Biochemist: The target is a DUF3194 domain-containing protein from a Candidatus Verstraetearchaeota archaeon: MSLGQETVRQICEEAEKAARKFIFSKVKKRYIRNLIVEVLAEQSEEQGLQFTVSIELDVHPIFRGEIKKLVDEATNVALKVIDNNMKVLKHEEKASQRT

The starting nanobody, numbered sequentially along its chain, is: QVQLVESGGGLVQAGGSLRLSCAASGRTSSLPLMGWFRQAQGKEREFVATIHLSYNILYYTNSVKGRFTISRDDATNTVYLQMNSLKPEDTAIYYCAALEKPDWLTFFSGEGIDYWGQGTQVTVSS

Predicted complex (target, then binder):
């Protein structure tokens, strides 16, 4: 309710960037056939603000690392960015309501 | 102690919908993550969806994304799983799960979950 659209957009972009950076640190770009990193936010009267994280990674078969584990770890990176930002913003919102 | 009670399972035709509920009772004030797992006969229990109850952060396994929606009701300490466009491969016992810490990787793996419900059967016929 109290978060502006620009702030929410910045949180989503930061989370996406962090997840992509993590994946690129583990897999060379030439081996990546497809990478979709999407962090979406929706605001509704019934549900309030909600974030959804989605990552799809397809790599060249020569890369035999554990793809599911890598995607899970990248997802965790994105979720932690959102978690940390929301924790800070809720603390600031609580402080501003004391007046 | 927290207790989780699932409901809403049943028999439905392919393409149909069901809504599962998980009511949490007991000392529920420290449950930042709740969600759903499922276990098909002869298979291991697998993660389906989770919600962070403080920040409304949602995450789904790929096979249900776009078809299932997790949501919550703070007033009743209840988490829901709306299941649309159901397929025979969705047939399973669905379990509610909860963690007292916001540890996403523990939730994804299903190892170290603090509380499990007893499960509700969902059967999707063709």
């Amino acid at each position: 309710m109290s978060l502006g659209q620009e702030t929410v957009r910045q949180i989503c972009e930061e989370a996406e960037k962090a997840a992509r950076k993590f994946i690129f640190s583990k897999v060379k770009k030439r081996y990546i056939r497809n990478l979709i990193v999407e962090v979406l936010a929706e605001q509704s009267e019934e549900q309030g603000l909600q974030f959804t994280v989605s990552i799809e990674l397809d790599v060249h078969p020569i890369f035999r690392g554990e793809i599911k584990k890598l995607v899970d770890e990248a997802t965790n990176v994105a979720l932690k960015v959102i978690d940390n930002n929301m924790k800070v913003l809720k603390h600031e919102e609580k402080a501003s309501q004391r007046t | 102690q927290v207790q989780l009670v699932e409901s809403g399972g049943g028999l439905v035709q392919a393409g149909g919908s069901l809504r599962l509920s998980c009511a949490a009772s007991g000392r529920t004030s420290s449950l930042p993550l709740m969600g759903w797992f499922r276990q098909a006969q002869g298979k291991e229990r697998e993660f389906v969806a989770t919600i962070h109850l403080s920040y409304n952060i949602l995450y789904y396994t790929n096979s249900v994304k776009g078809r299932f929606t997790i949501s919550r009701d703070d007033a009743t300490n209840t988490v829901y799983l709306q299941m649309n466009s159901l397929k025979p491969e969705d047939t399973a016992i669905y379990y509610c799960a909860a963690l007292e810490k916001p540890d996403w990787l523990t939730f994804f793996s299903g190892e170290g979950i603090d509380y499990w419900g007893q499960g509700t059967q969902v059967t999707v016929s063709s």

Structural biologist: Every structure and outcome here comes from computed predictions of the interface, not from measurement.

Biochemist: Gain, loss or no change from W104A, in the binder's CDR3?

Structural biologist: A predicted loss. The tryptophan lies against L79 and K80 on a target helix, whereas alanine only grazes N76 and L79. The large ring probably covers surface that a methyl group cannot reach. The starting design remains the baseline.

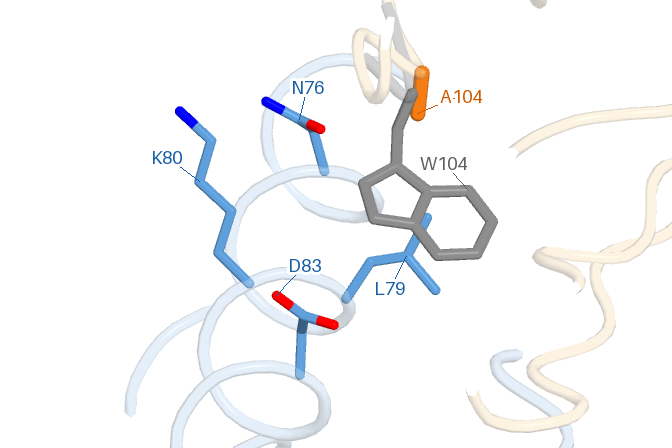
W104A near target N76, L79, K80 and D83, with the old side chain gray, the new one orange and target residues blue. These views use one predicted model apiece and draw its polar contacts as dashes; some don't hold up in repeat predictions, and the text doesn't count them.

Biochemist: Is binding preserved, improved or reduced by Y55R in CDR2 together with P102A in CDR3?

Structural biologist: Improved, by prediction. Tyrosine rests on target D83, M86, K87 and K90. Arginine forms a salt bridge with D83 and still touches K87, though it sits near the like charge of K90. Alanine gives up the proline's faint contact with D83, while the binder's W104 now reaches that residue. Neither mutation can take the credit alone, and both enter the baseline.

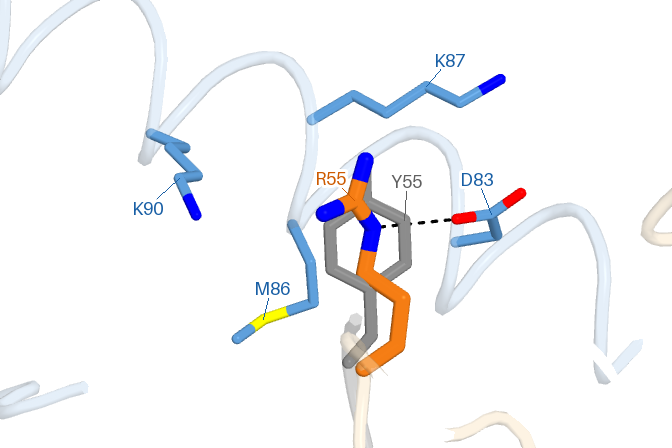
Y55R beside target D83, M86, K87 and K90.

Biochemist: How does F108N, in CDR3, look for binding?

Structural biologist: Very poor; predicted binding deteriorates sharply. Phenylalanine sits against D72 and T75 on the target helix, but asparagine makes no lasting contact. The binder's W104 also loses target K80 and D83, so the phenyl ring may help seat the whole loop.

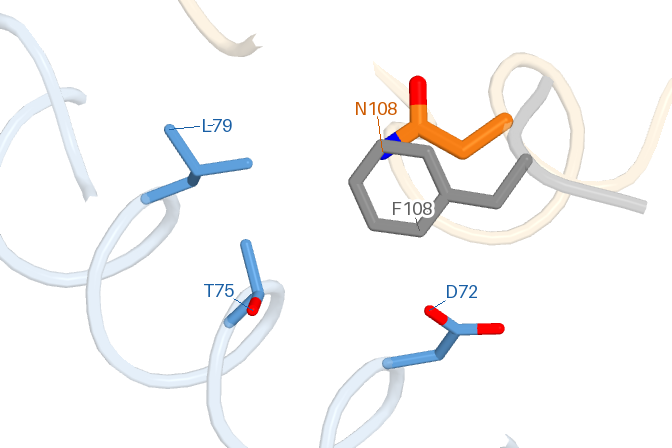
F108N beside target D72, T75 and L79.

Biochemist: Could you say whether I57R in CDR2, with L105H in CDR3, is favourable?

Structural biologist: No, strongly unfavourable in the prediction. In the baseline, I57 meets target I82 and D83, and L105 meets D72, E73 and N76. This candidate cannot be placed reliably on the target. Putting charged or polar groups at these nonpolar positions may be costly, but I cannot separate the two mutations.

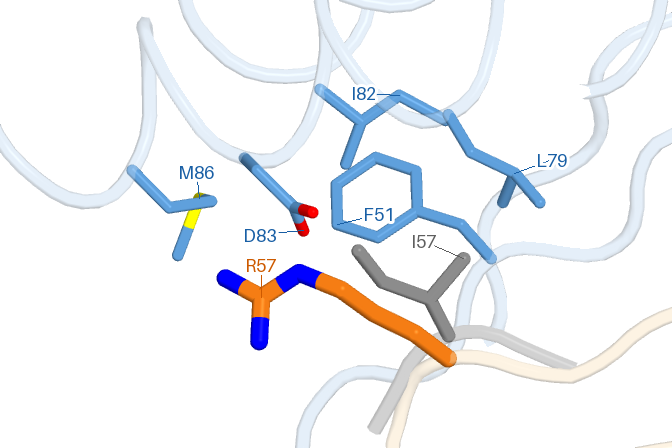
I57R with target F51, L79, I82, D83 and M86.

Biochemist: Does F108D weaken the interaction?

Structural biologist: Yes, it is predicted to weaken it greatly, and no dependable binding arrangement emerges. Aspartate removes the ring that covers target D72 and T75, and would presumably bring a negative charge close to that of D72.

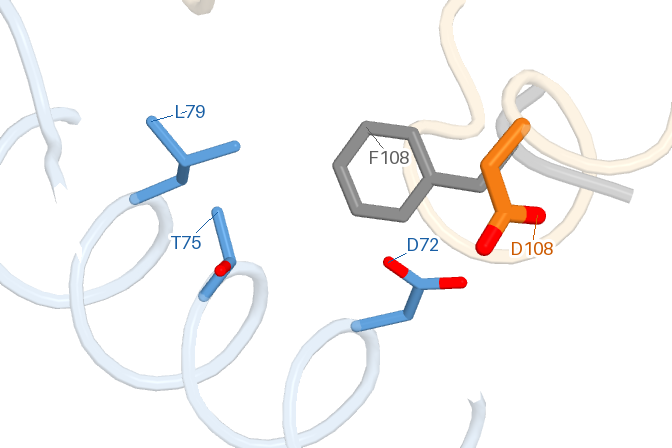
F108D with target D72, T75 and L79.

Biochemist: Is the binder improved by F108Y?

Structural biologist: It appears not; predicted binding is much worse. Tyrosine only adds a hydroxyl to the ring lying on target D72 and T75, yet the binder's placement becomes uncertain. There may be no room or hydrogen-bond partner for that group. The baseline keeps phenylalanine.

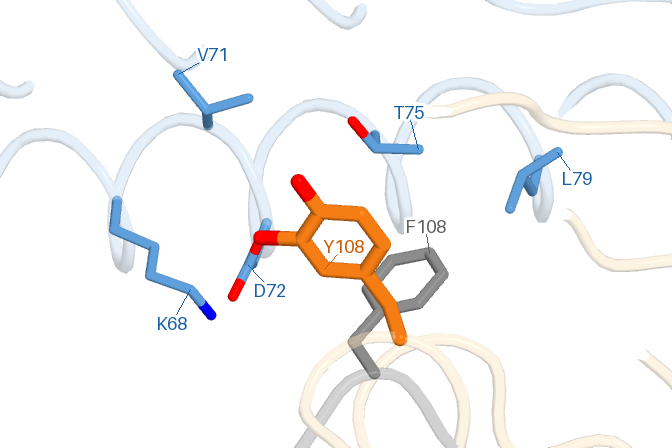
F108Y among target K68, V71, D72, T75 and L79.

Biochemist: Gain, loss or no change from I57L?

Structural biologist: A predicted gain. Leucine keeps isoleucine's contacts with target I82 and D83 and adds F51 and L79, spanning the target's strand and helix. The two side chains are the same size, so moving the branch farther from the backbone probably fits this hydrophobic groove better. I57L joins the baseline.

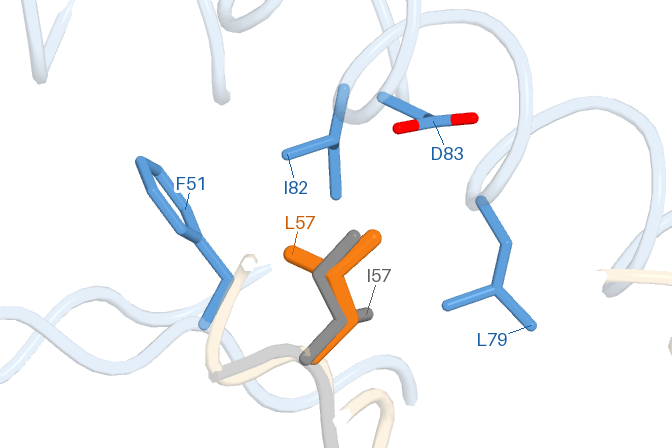
I57L against target F51, L79, I82 and D83.

Biochemist: Is binding preserved, improved or reduced following W104G with F108H?

Structural biologist: Greatly reduced, according to the prediction, with no trustworthy model of the complex. Glycine removes the ring covering target L79, K80 and D83, while histidine puts a smaller, more polar ring at the position facing D72 and T75. Either could contribute, since other substitutions at each position also fare badly.

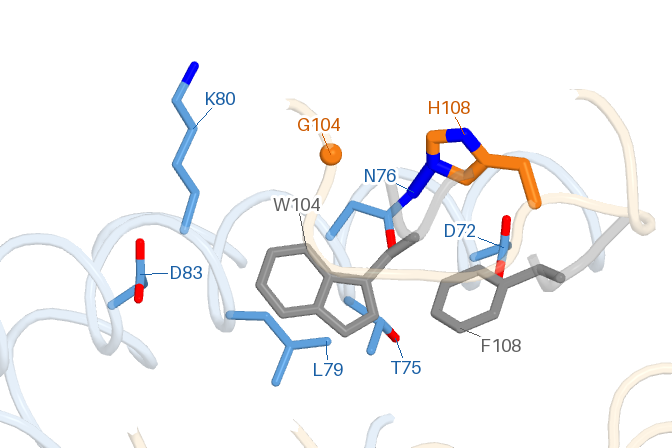
W104G and F108H with target D72, T75, N76, L79, K80 and D83.

Biochemist: How does L58G, in CDR2, look for binding?

Structural biologist: Very poor; computed binding drops steeply. The backbone here pairs with the target strand through hydrogen bonds to F51 and V53, and glycine keeps these. It loses leucine's side-chain contacts with Q50 and T52, however, and new contacts elsewhere with target L49 and Q50 do not compensate. Strand pairing alone seems insufficient, and glycine's flexibility may add to the cost.

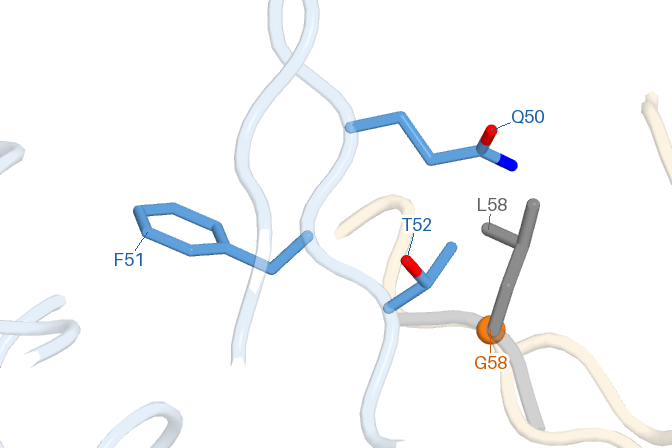
L58G beside target Q50, F51 and T52.

Biochemist: Would you call F108M a favourable mutation?

Structural biologist: No, it is predicted to be unfavourable, though less so than the earlier replacements here. Methionine keeps contact with target D72 but loses T75, which now hydrogen-bonds to the binder's Y59. A flexible nonpolar chain seems to be only a partial substitute for the flat ring.

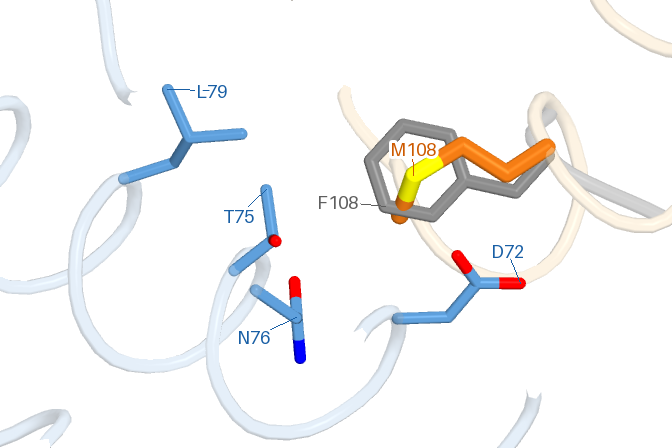
F108M near target D72, T75, N76 and L79.

Biochemist: Does L58F weaken the interaction?

Structural biologist: Yes, the predicted interaction is much weaker. Phenylalanine retains the backbone bonds to target F51 and V53 and the contact with Q50, but loses T52. The ring may fit the strand's surface less well than leucine, although so small a change in contacts does not fully explain so large a drop.

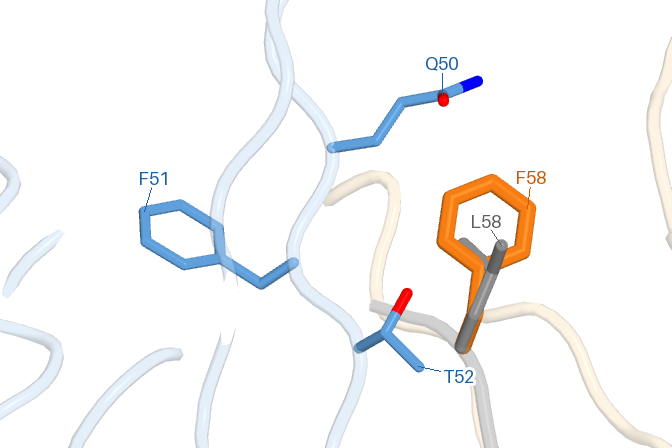
L58F beside target Q50, F51 and T52.

Biochemist: Is the binder improved by S54L with L58S, both in CDR2?

Structural biologist: It appears not; predicted binding worsens. Binder position 54 has no persistent target contact as either residue. Serine at 58 keeps the strand pairing and hydrogen-bonds to target Q50 and T52, where leucine makes nonpolar contact. Those bonds may not repay the lost packing, but the paired mutations leave the cause uncertain.

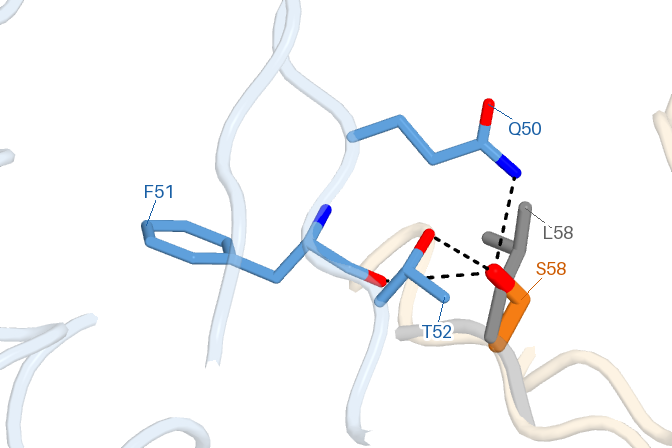
L58S beside target Q50, F51 and T52.

Biochemist: Gain, loss or no change from S54Y in the binder?

Structural biologist: Essentially no change is predicted. Neither serine nor tyrosine engages the target steadily, so the added ring apparently has nothing to work against. The baseline keeps serine.

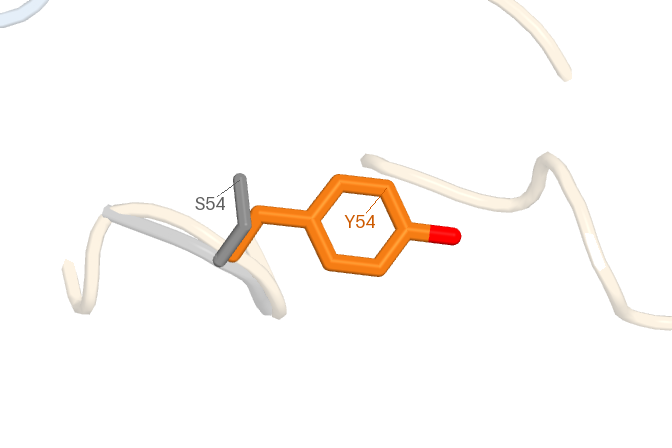
S54Y, with no target residue close enough to be drawn.

Biochemist: Is binding preserved, improved or reduced following L105D?

Structural biologist: It is predicted to be severely reduced, and the model no longer settles on a reliable placement. Leucine lies across target D72, E73 and N76. Aspartate would offer less nonpolar surface and probably be repelled by that acidic stretch of helix.

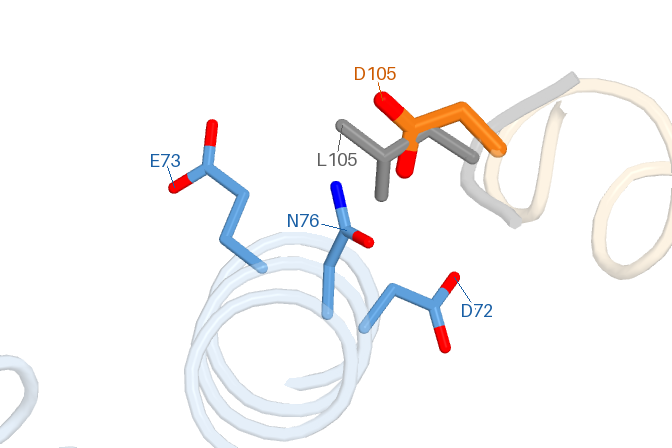
L105D with target D72, E73 and N76.

Biochemist: How does R55W look for binding?

Structural biologist: Promising: predicted binding improves. Arginine has its salt bridge to target D83 and touches M86 and K87, but lies close to positively charged K90. Tryptophan hydrogen-bonds to D83 and spreads over D83, M86, K87 and K90. It plausibly wins by keeping a polar link while covering more helix and removing the repulsion. R55W goes into the baseline.

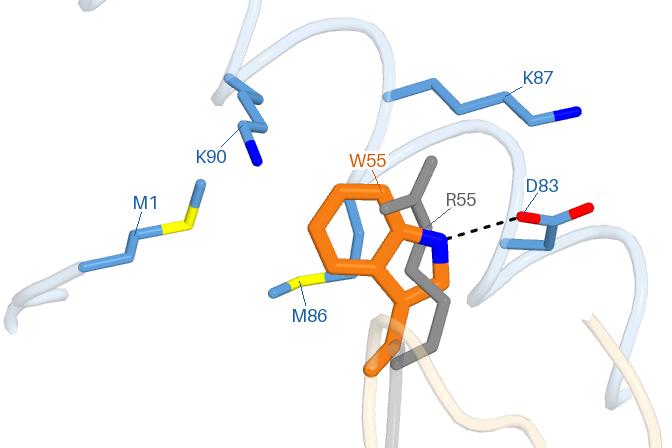
R55W among target M1, D83, M86, K87 and K90.

Biochemist: Could you say whether W55I with F108N is favourable?

Structural biologist: No, the prediction is strongly unfavourable. Isoleucine touches only target D83, giving up the hydrogen bond and the contacts with M86, K87 and K90. Asparagine again fails to hold D72 and T75. F108N alone causes a large predicted loss on an earlier baseline, so the cost of W55I is unclear.

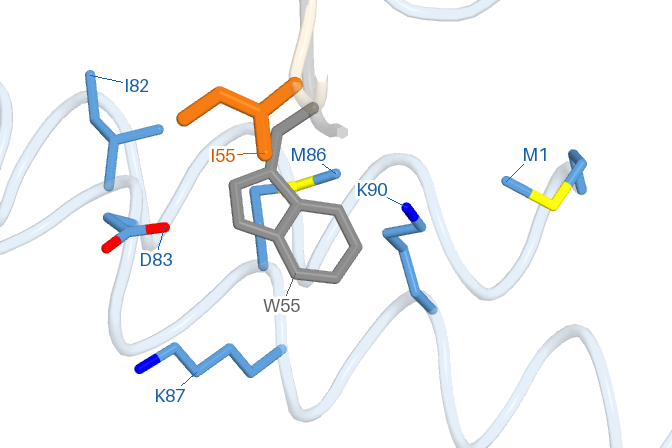
W55I near target D83, M86, K87 and K90.

Biochemist: Does F108I weaken the interaction?

Structural biologist: Yes, by a wide margin in the prediction. Isoleucine merely brushes target K68 and D72, in place of phenylalanine's fuller contact with D72 and T75. The backbone of binder A102 also loses its hydrogen bond to target K80. Hydrophobicity alone seems not to be enough; reach and shape probably matter too.

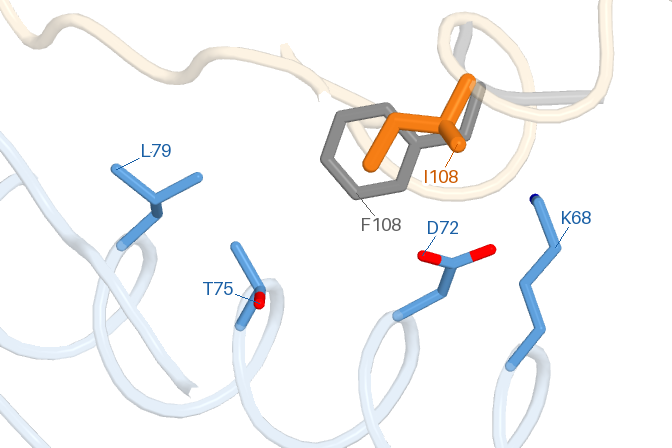
F108I near target K68, D72, T75 and L79.

Biochemist: Is the binder improved by L58R with A102L?

Structural biologist: It appears not; computed binding worsens. Arginine keeps the strand pairing and trades leucine's packing against target T52 for hydrogen bonds to Q50 and T52 and a salt bridge with E42. Leucine at 102 loses the backbone bond to target K80 and only skims D83, which the binder's W104 no longer touches. The new polar contacts do not deliver a net gain, but either mutation could be responsible.

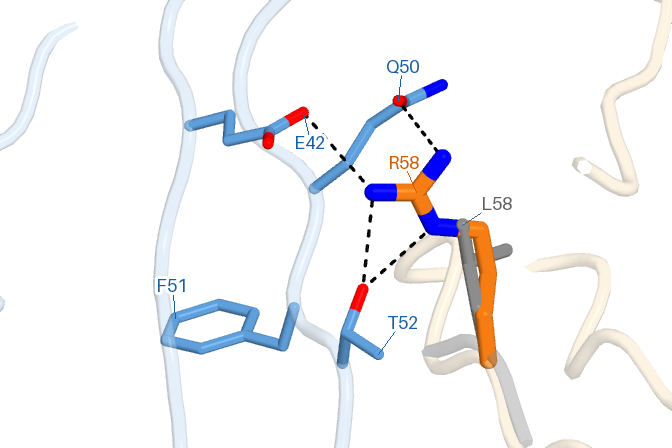
L58R with target E42, Q50, F51 and T52.

Biochemist: Gain, loss or no change from F108Y on the present baseline?

Structural biologist: A large predicted loss, as before. Tyrosine touches target D72 but not T75. Elsewhere in CDR3, A102 loses its bond to target K80 and W104 loses target D83, suggesting that the hydroxyl unsettles the loop. Phenylalanine stays.

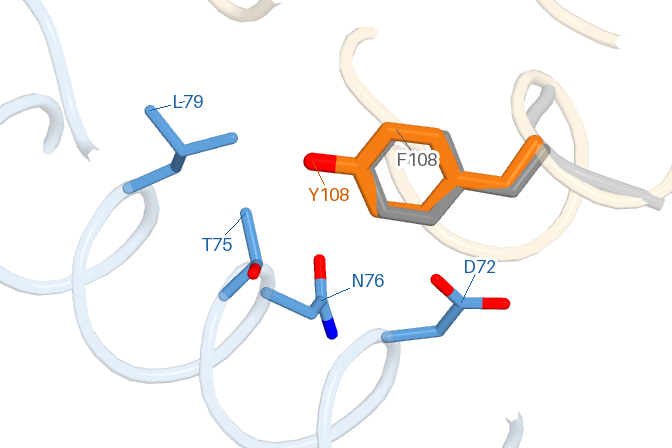
F108Y near target D72, T75, N76 and L79.

Biochemist: Which design is best overall?

Structural biologist: The one carrying Y55W, I57L and P102A relative to the start. Its predicted binding is far better than the starting design's, and its interface is modelled with confidence. Its sequence is: QVQLVESGGGLVQAGGSLRLSCAASGRTSSLPLMGWFRQAQGKEREFVATIHLSWNLLYYTNSVKGRFTISRDDATNTVYLQMNSLKPEDTAIYYCAALEKADWLTFFSGEGIDYWGQGTQVTVSS

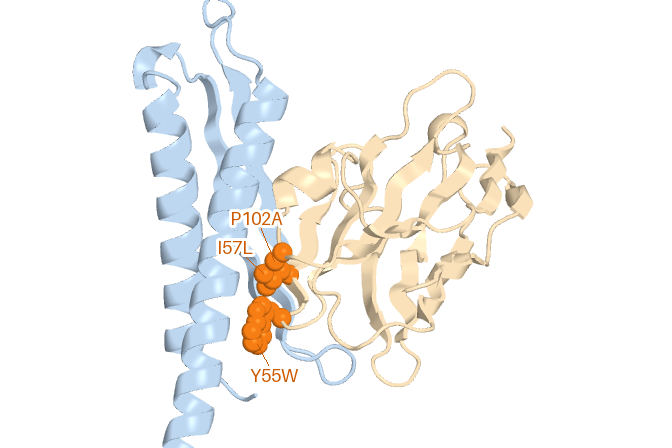
The final complex, with the target pale blue, the binder pale orange and side chains that differ from the start as orange spheres.

Biochemist: What does this target want from a binder?

Structural biologist: The predictions favour a binder that pairs with the target's strand and covers the adjacent helix with well-fitted, largely nonpolar side chains. In CDR2, N56 and L58 make backbone hydrogen bonds to target F51, with L58 also bonding to V53. Leucine is the best side chain tried at 58, resting on target T52. Position 57 favours leucine, reaching target F51, L79 and I82, and position 55 favours tryptophan, which bonds to D83 and covers the helix out to K90. Binder Y59, Y60 and K65 add contacts along the strand, though their importance is untested.

In CDR3, the predictions favour tryptophan at 104 over target L79, K80 and D83, leucine at 105 over D72, E73 and N76, and phenylalanine at 108 against D72 and T75. Every replacement tried at 108 lowers predicted binding, even tyrosine. Alanine suits 102, although its own contribution is not isolated, and binder position 54 appears to offer little.

The things to avoid are shrinking W104, putting acidic residues at 105 or 108, and replacing L58 with glycine or phenylalanine. Nor should a new salt bridge or hydrogen bond be assumed to help: although the target's surface carries many charges, the predictions mostly favour a close nonpolar fit.